# Nanobody design against sentrin-specific protease 1

The target was sentrin-specific protease 1 from the aphid Schizaphis graminum, possibly a single domain of the full protein.

Target sequence: MKNVFAYDKLIIPTLLKGNHWTFTAVNIKSRSITLYDSLKSSFYEDQIHLLVEFLNEAYNKYEKPDVEQKLQWILNFGDSPLQYNTYDCGVFTCTNAKHVLLEKPLYYTQEDAPLLRHRITYEVLHNILLPTPDSP

The binder was a 119-residue nanobody (VHH). Residues are numbered sequentially along each chain rather than by an antibody scheme.

Starting design: EVQLLESGGGLVQPGGSLRLSCAASGRITAGDDMAWFRQAPGKERELVSEIDSDGETNYADSVKGRFTISRDNSKNTLYLQMNSLKPEDTAVYYCNAEVTGPLYTWIYWGQGTLVTVSS

Predicted starting complex, target first:
Amino acid sequence: MKNVFAYDKLIIPTLLKGNHWTFTAVNIKSRSITLYDSLKSSFYEDQIHLLVEFLNEAYNKYEKPDVEQKLQWILNFGDSPLQYNTYDCGVFTCTNAKHVLLEKPLYYTQEDAPLLRHRITYEVLHNILLPTPDSP
Amino acid sequence: EVQLLESGGGLVQPGGSLRLSCAASGRITAGDDMAWFRQAPGKERELVSEIDSDGETNYADSVKGRFTISRDNSKNTLYLQMNSLKPEDTAVYYCNAEVTGPLYTWIYWGQGTLVTVSS
Repeated sequence: MKNVFAYDKLIIPTLLKGNHWTFTAVNIKSRSITLYDSLKSSFYEDQIHLLVEFLNEAYNKYEKPDVEQKLQWILNFGDSPLQYNTYDCGVFTCTNAKHVLLEKPLYYTQEDAPLLRHRITYEVLHNILLPTPDSP
Repeated sequence: EVQLLESGGGLVQPGGSLRLSCAASGRITAGDDMAWFRQAPGKERELVSEIDSDGETNYADSVKGRFTISRDNSKNTLYLQMNSLKPEDTAVYYCNAEVTGPLYTWIYWGQGTLVTVSS
């Protein structure tokens, strides 16, 4: 499948500055792009520029509008819990992506990270998804 | 980068007045659209008032005649003058900015300031 505009949402893991995982959610219908970054970094503009160029090129290539278009994308930041250390960004990224896809709130904290890491490990080893907690 | 910091919220009696401020920093300029939104407990966030790059304003029907949005470009600050306050105006008020670039529009939100209108 090469036409991303056939989907409702895209979930894009994004590696900032070579060492910090984040994730970007694209809502195709609403033309919105939400950045989930547990460190609230400021290094995302190059990646967003490339993503927006990709999306516009893909639209014109696969949807074949009568007139070439530049879509107007709306960018915002998601309410990711804050990470206080240097090594849990993968845990936050995976958890944020799971909750966004399941439409569950992001009511976890750094203190939950050890438990979330174990749950993610179990989910990967067994190819399943465990239930998402409704509250901390 | 861009930050929006609201202030001026508090507890006020019905009929009273408050002025909210939103200090903007980073690349927000007079050319960017700005707005106030509010969210009461258990309700969706709703537009209260907006001011565009031309200085044109718009108000939700529920606040027309009572609220006035304004902007001081020399201080890069957005204001909301709220008069004749009612219990129904109780909410967290959020500052919002839309920064339009050549390829996309960024939407920024402040952290919010609580307004409680009650006896």

The target site comprised helical residues Y44, E45, I48, H49, V52 and E53, strand residues W73 to F77, and loop residue K70. Structures were computed, not measured, as was every judgment of whether a change strengthened, weakened or preserved binding.

Each mutant was built from, and compared with, the best design up to that point, called the working design. At first this was the starting nanobody, which could not be placed reliably on the target.

## 1. Position 107

I to M at position 107, in the binder's CDR3, lowered predicted binding. Methionine kept the position hydrophobic but traded a branched side chain for a more flexible one. Neither version had a reliable pose, so no contact explained the decline.

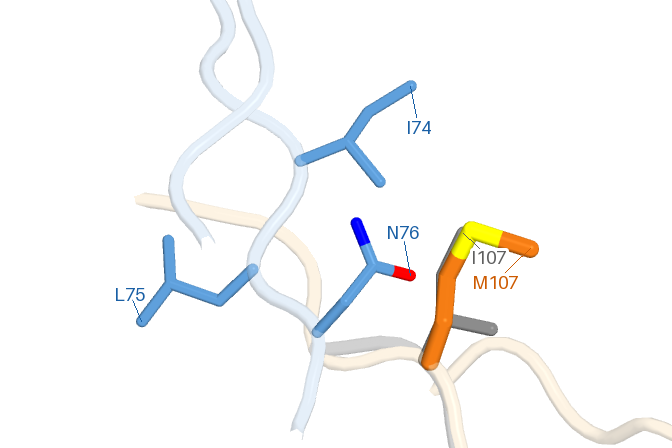
I to M at position 107 near target I74, L75 and N76, with the old side chain gray, the new one orange and target residues blue. The close-ups each come from a single predicted structure, whose polar contacts are dashed; the text goes by what most predictions agree on, which may be fewer bonds.

## 2. Positions 103 and 105

With L to E at position 103 and T to H at position 105, the binder's hold was predicted to loosen. The pair added an acid and an imidazole ring to CDR3. The placement remained uncertain, and this mutant alone could not apportion the loss.

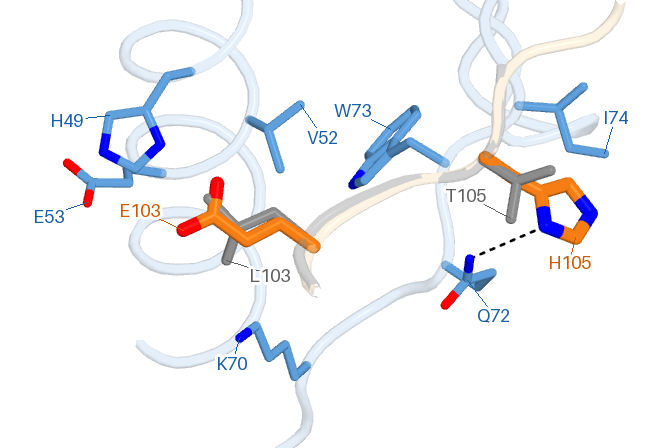
L to E at position 103 and T to H at position 105, with target H49, E53, W73 and I74.

## 3. Position 103

The mutant with L to V at position 103 was modelled as a weaker binder. Valine is shorter than leucine and branches closer to the backbone, but without a dependable pose neither feature could be tied to the result.

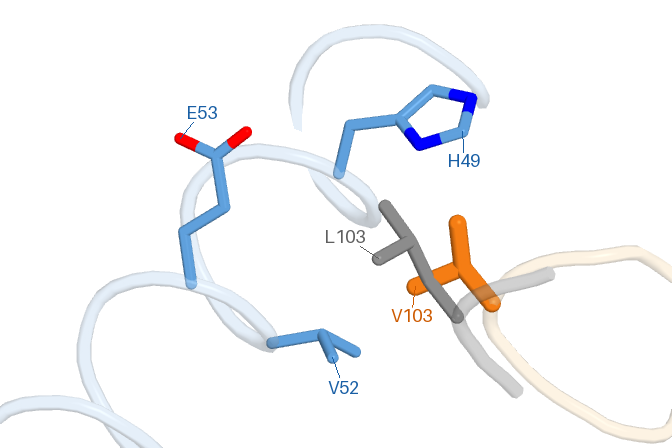
L to V at position 103, beside target H49, V52 and E53.

## 4. Position 105

T to H at position 105, this time alone, brought predicted binding down. No trustworthy contacts were available, but histidine was evidently unfavorable by itself and may have contributed to the loss in mutant 2.

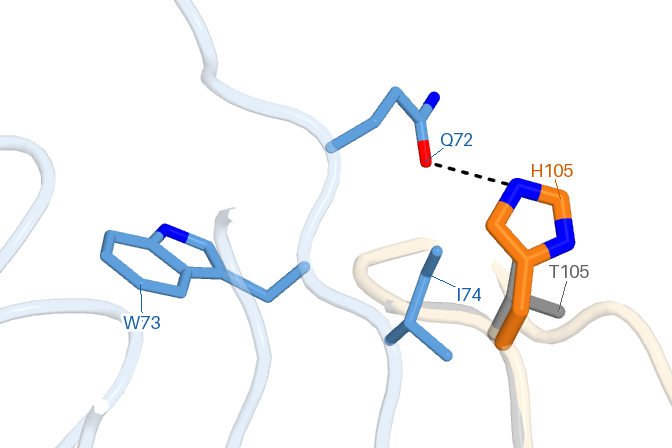
T to H at position 105, near target Q72, W73 and I74.

## 5. Position 103

With L to A at position 103, the binder's hold was expected to stay about the same. The pose remained unresolved. Cutting the side chain to a methyl group made little difference, suggesting that leucine had contributed little and that valine's shortness was not its problem. The starting design was retained.

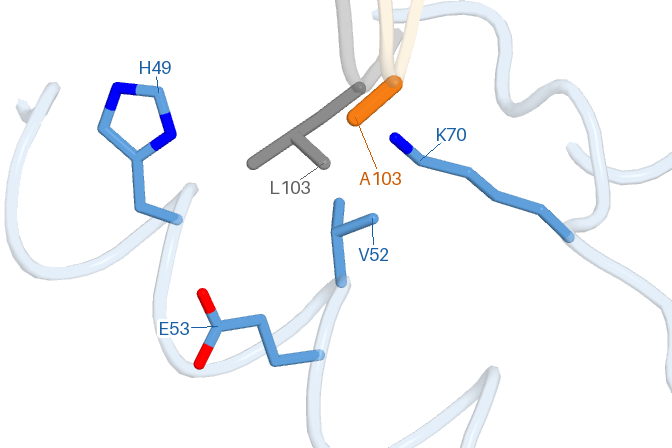
L to A at position 103, with target H49, V52, E53 and K70.

## 6. Positions 103 and 104

The mutant combining L to P at position 103 and Y to R at position 104 appeared weaker in the model. It placed a second proline after binder P102 and replaced an aromatic ring with a positive charge. Either could have hurt, and there was still no reliable interface to inspect.

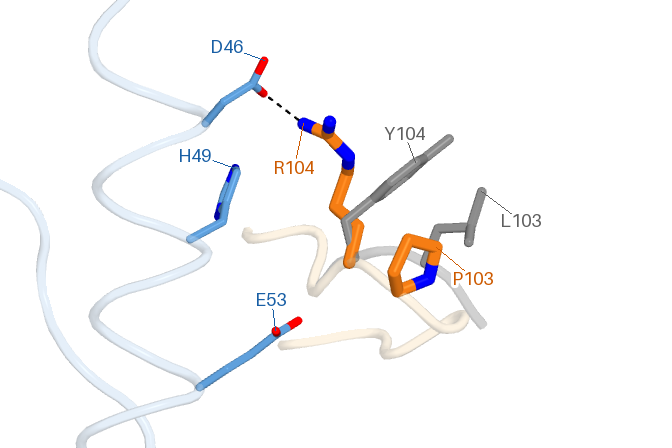
L to P at position 103 and Y to R at position 104 near target D46, H49 and E53, with the old binder overlaid on the new pose.

## 7. Position 103

L to E at position 103, on its own, raised predicted binding. A credible pose emerged, in which binder E103 hydrogen-bonded to target H49 and lay against it. A carboxylate can accept a hydrogen bond from histidine, which the side chains of leucine, valine and alanine cannot, and this probably helped locate the loop. The result also implicated binder H105 in the decline of mutant 2. E103 was carried into the working design.

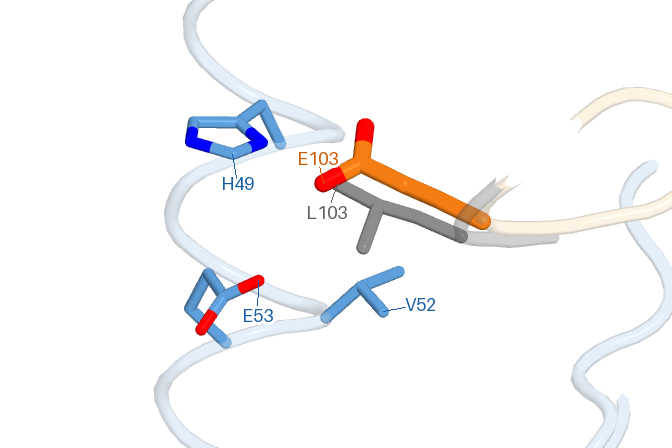
L to E at position 103, next to target H49, V52 and E53.

## 8. Position 106

With W to N at position 106 in CDR3, the predicted hold was essentially unchanged. Tryptophan had rested against target L35, L75, N76 and F77, whereas asparagine only grazed target Y44, L75 and F77. Binder T105 lost its packing against target I74, while the backbone of binder P102 gained a hydrogen bond to target K70. That bond may have offset the losses, or the large ring may have mattered less than its contacts implied. W106 was kept.

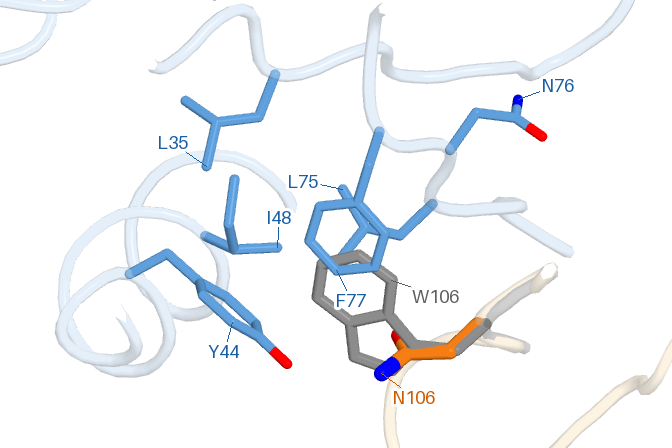
W to N at position 106, among target L35, Y44, L75, N76 and F77.

## 9. Position 107

The mutant with I to Q at position 107 was modelled as a much stronger binder. Like isoleucine, glutamine lay against target I74 and made a backbone-to-backbone hydrogen bond with target L75.

The differences were elsewhere. Binder W106 gained a hydrogen bond to target Y44, and the P102 backbone gained one to target K70. Packing was lost between binder Y104, T105 and W106 and target V52, I74 and L35, respectively. A polar side chain may have suited this spot beside the strand better than isoleucine or methionine and let the loop resettle, although the contacts did not fully explain so large a gain. Q107 joined the working design.

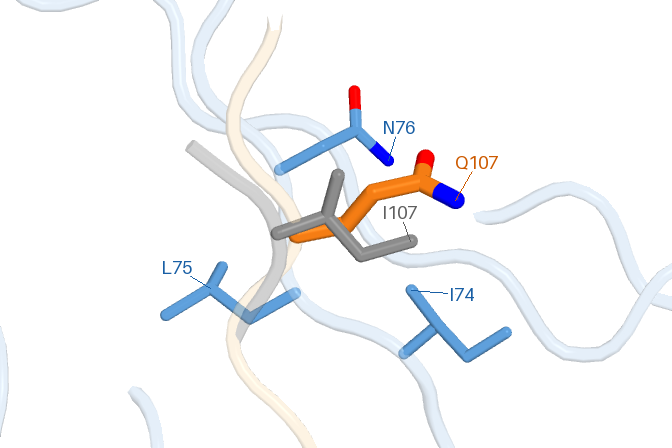
I to Q at position 107, alongside target I74, L75 and N76.

## 10. Positions 103 and 108

E to H at position 103 with Y to E at position 108 sent predicted binding sharply down. The substitutions removed both the carboxylate that bonded to target H49 and the CDR3 ring that lay against target F77. The mutant could no longer be placed with confidence, and the share of each change was unknown.

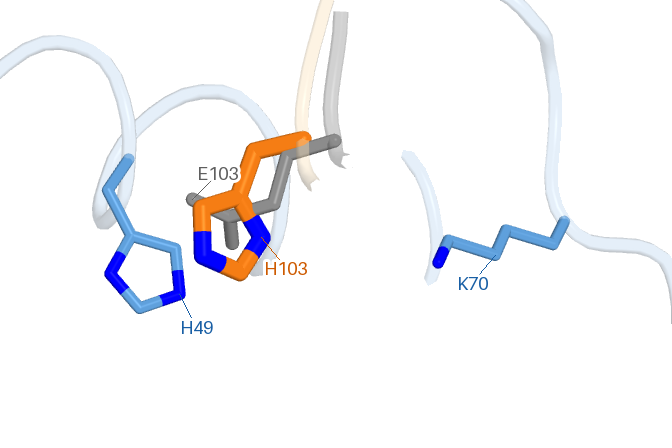
E to H at position 103, one of the two substitutions, near target H49 and K70.

## 11. Position 105

With T to H at position 105 in the current working design, the hold was predicted to loosen greatly. Binder T105 had formed backbone hydrogen bonds with the backbone of target W73 and L75, and the mutant had no reliable pose. Histidine has the same backbone groups, so its side chain was the likely cause: threonine is compact and favors an extended strand, while a bulkier ring may have disturbed the pairing. This fitted both earlier histidine mutants at this position.

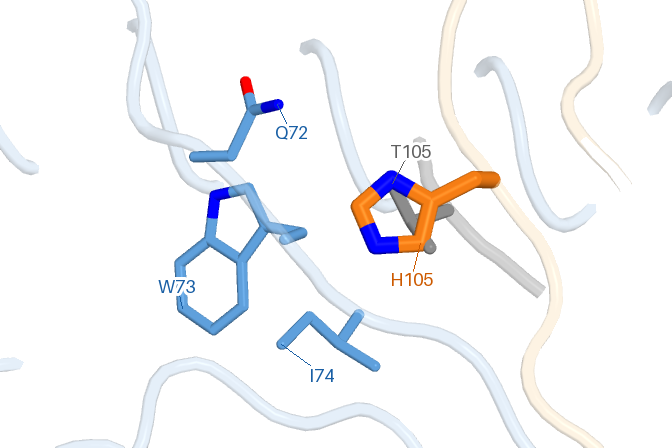
T to H at position 105, shown against target Q72, W73 and I74.

## 12. Position 108

The mutant with Y to D at position 108 appeared far weaker in the model. The contact between binder Y108 and target F77 disappeared along with any dependable pose. A short, charged side chain was presumably a poor partner for the nonpolar ring of phenylalanine.

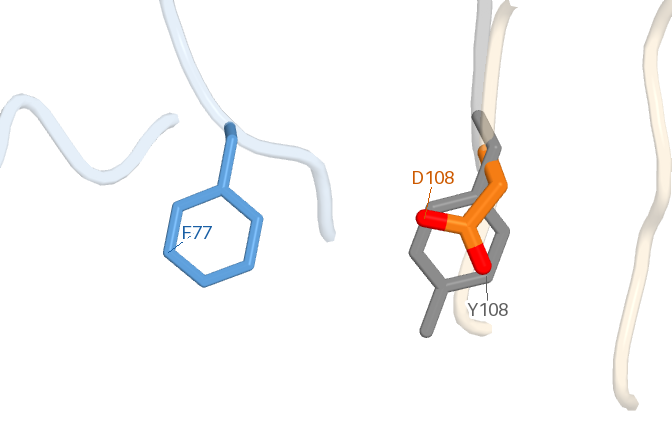
Y to D at position 108, beside target F77.

## 13. Position 108

Y to I at position 108 cut predicted binding steeply. Isoleucine preserved hydrophobic character, yet the pose again became uncertain. Together with the aspartate result, this suggested that target F77 called for the reach or flat aromatic face of tyrosine, and that hydrophobicity alone was insufficient.

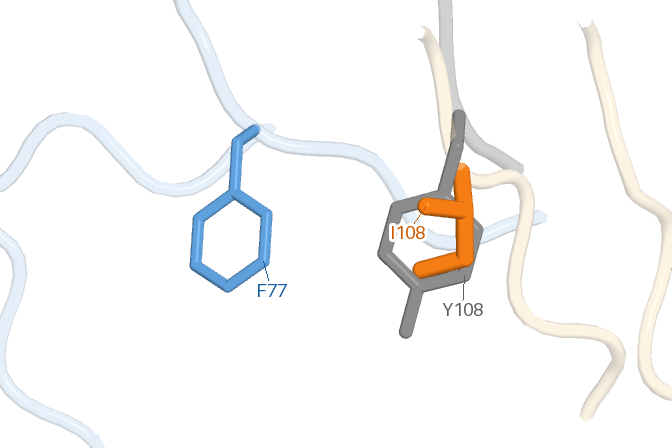
Y to I at position 108, next to target F77.

## 14. Position 27

With R to S at position 27 in CDR1, the binder's hold was expected to weaken markedly. Arginine had formed a salt bridge with target E45, while the short, neutral serine made no consistent target contact. Binder W106 also lost its hydrogen bond to target Y44. New packing of binder Y104 against target V52, and of W106 against target L35 and I48, did not compensate. The salt bridge therefore seemed an important anchor outside CDR3.

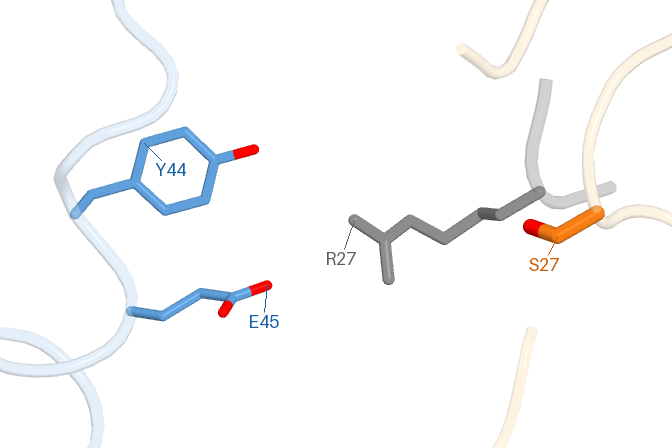
R to S at position 27, near target Y44 and E45.

## 15. Position 104

The mutant with Y to L at position 104 was modelled as a much weaker binder. Leucine touched the same target residues as tyrosine, I48, W73 and L75, but its neighbors shifted. Binder E103 lost its packing against target H49 and instead met target V52 and K70. The hydrogen bonds from binder P102 to target K70 and from W106 to target Y44 were lost, while the backbone of binder G101 gained one to target Q72. The larger tyrosine probably filled the space between helix and strand in a way that kept the surrounding loop aligned.

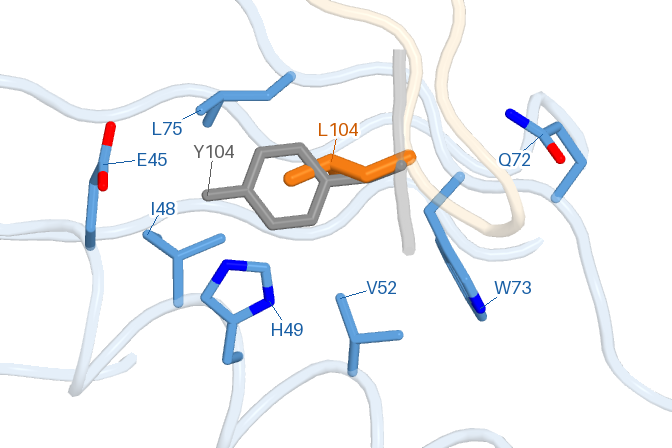
Y to L at position 104, among target I48, H49, V52, W73 and L75.

## 16. Positions 57 and 107

T to I at position 57 with Q to R at position 107 raised predicted binding. Position 57, in CDR2, had no persistent target contact before or after. Binder R107 kept the packing against target I74 and the backbone bond to target L75, and added a hydrogen bond to target N76. Arginine's long chain and polar tip made it the more plausible contributor, but neither substitution was tested alone. Both entered the working design.

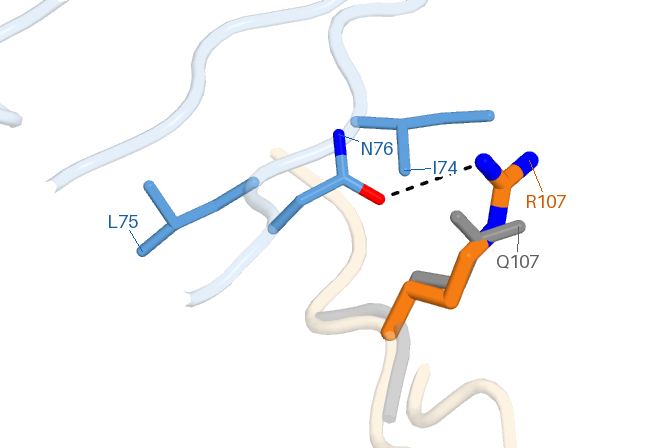
Q to R at position 107, one of the two substitutions, with target I74, L75 and N76.

## 17. Positions 104 and 108

With Y to F at position 104 and Y to V at position 108, the hold was predicted to loosen substantially. Binder F104 retained tyrosine's contacts with target I48, V52, W73 and L75 and added H49, while V108 still touched target F77. The contacts thus left the drop unexplained. The earlier losses at position 108 made valine the likelier cause, but a role for the Y104 hydroxyl could not be excluded. Neither substitution was kept.

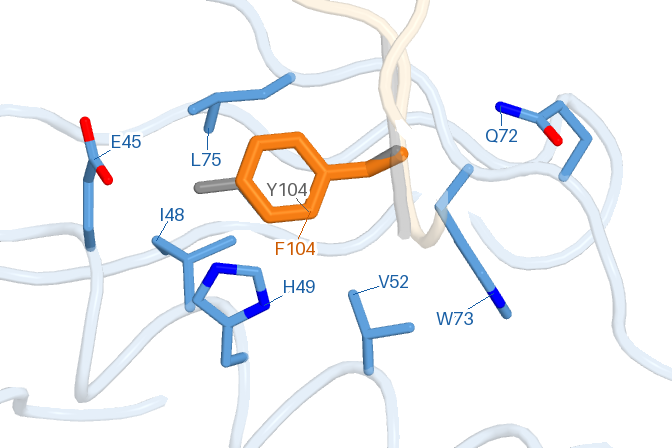
Y to F at position 104, one of the two substitutions, among target I48, H49, V52, W73 and L75.

## The resulting design

Mutant 16 was the best overall, with a confidently modelled interface and far stronger predicted binding than the start. It carried T to I at position 57, L to E at position 103 and I to R at position 107, the last by way of glutamine.

Final design: EVQLLESGGGLVQPGGSLRLSCAASGRITAGDDMAWFRQAPGKERELVSEIDSDGEINYADSVKGRFTISRDNSKNTLYLQMNSLKPEDTAVYYCNAEVTGPEYTWRYWGQGTLVTVSS

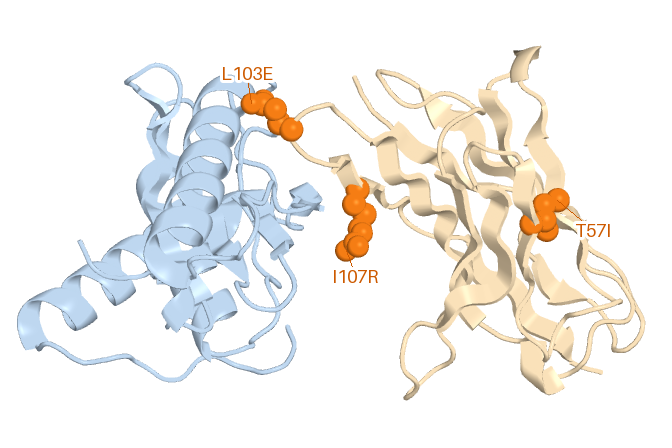
The whole final complex, with the target pale blue, the binder pale orange and side chains that differ from the start as orange spheres.

## What the predictions favored

The predictions favored a CDR3 paired with the target strand, through the backbone of binder positions 105 and 107, and supported by polar contacts on the helix. There, binder R27 supplied a long, positive side chain for target E45, and E103 a hydrogen-bond acceptor for target H49. E103 also sat near the like-charged target E53, a possible remaining cost.

Tyrosine was preferred at binder position 104, against target I48, V52, W73 and L75, and at position 108, against target F77. Position 105 favored compact threonine over histidine. Position 107 favored a long, polar side chain able to lie along target I74, with arginine also reaching N76. Binder W106 bonded to target Y44 and the P102 backbone to target K70, although position 106 had tolerated asparagine in an earlier design. The value of binder I57 remained unknown.

The modelled changes to avoid were removing the charged side chain at position 27, placing histidine at 105, and replacing either tyrosine with an aliphatic residue or, at 108, an acid. Keeping the same contact partners did not guarantee that predicted binding would be preserved.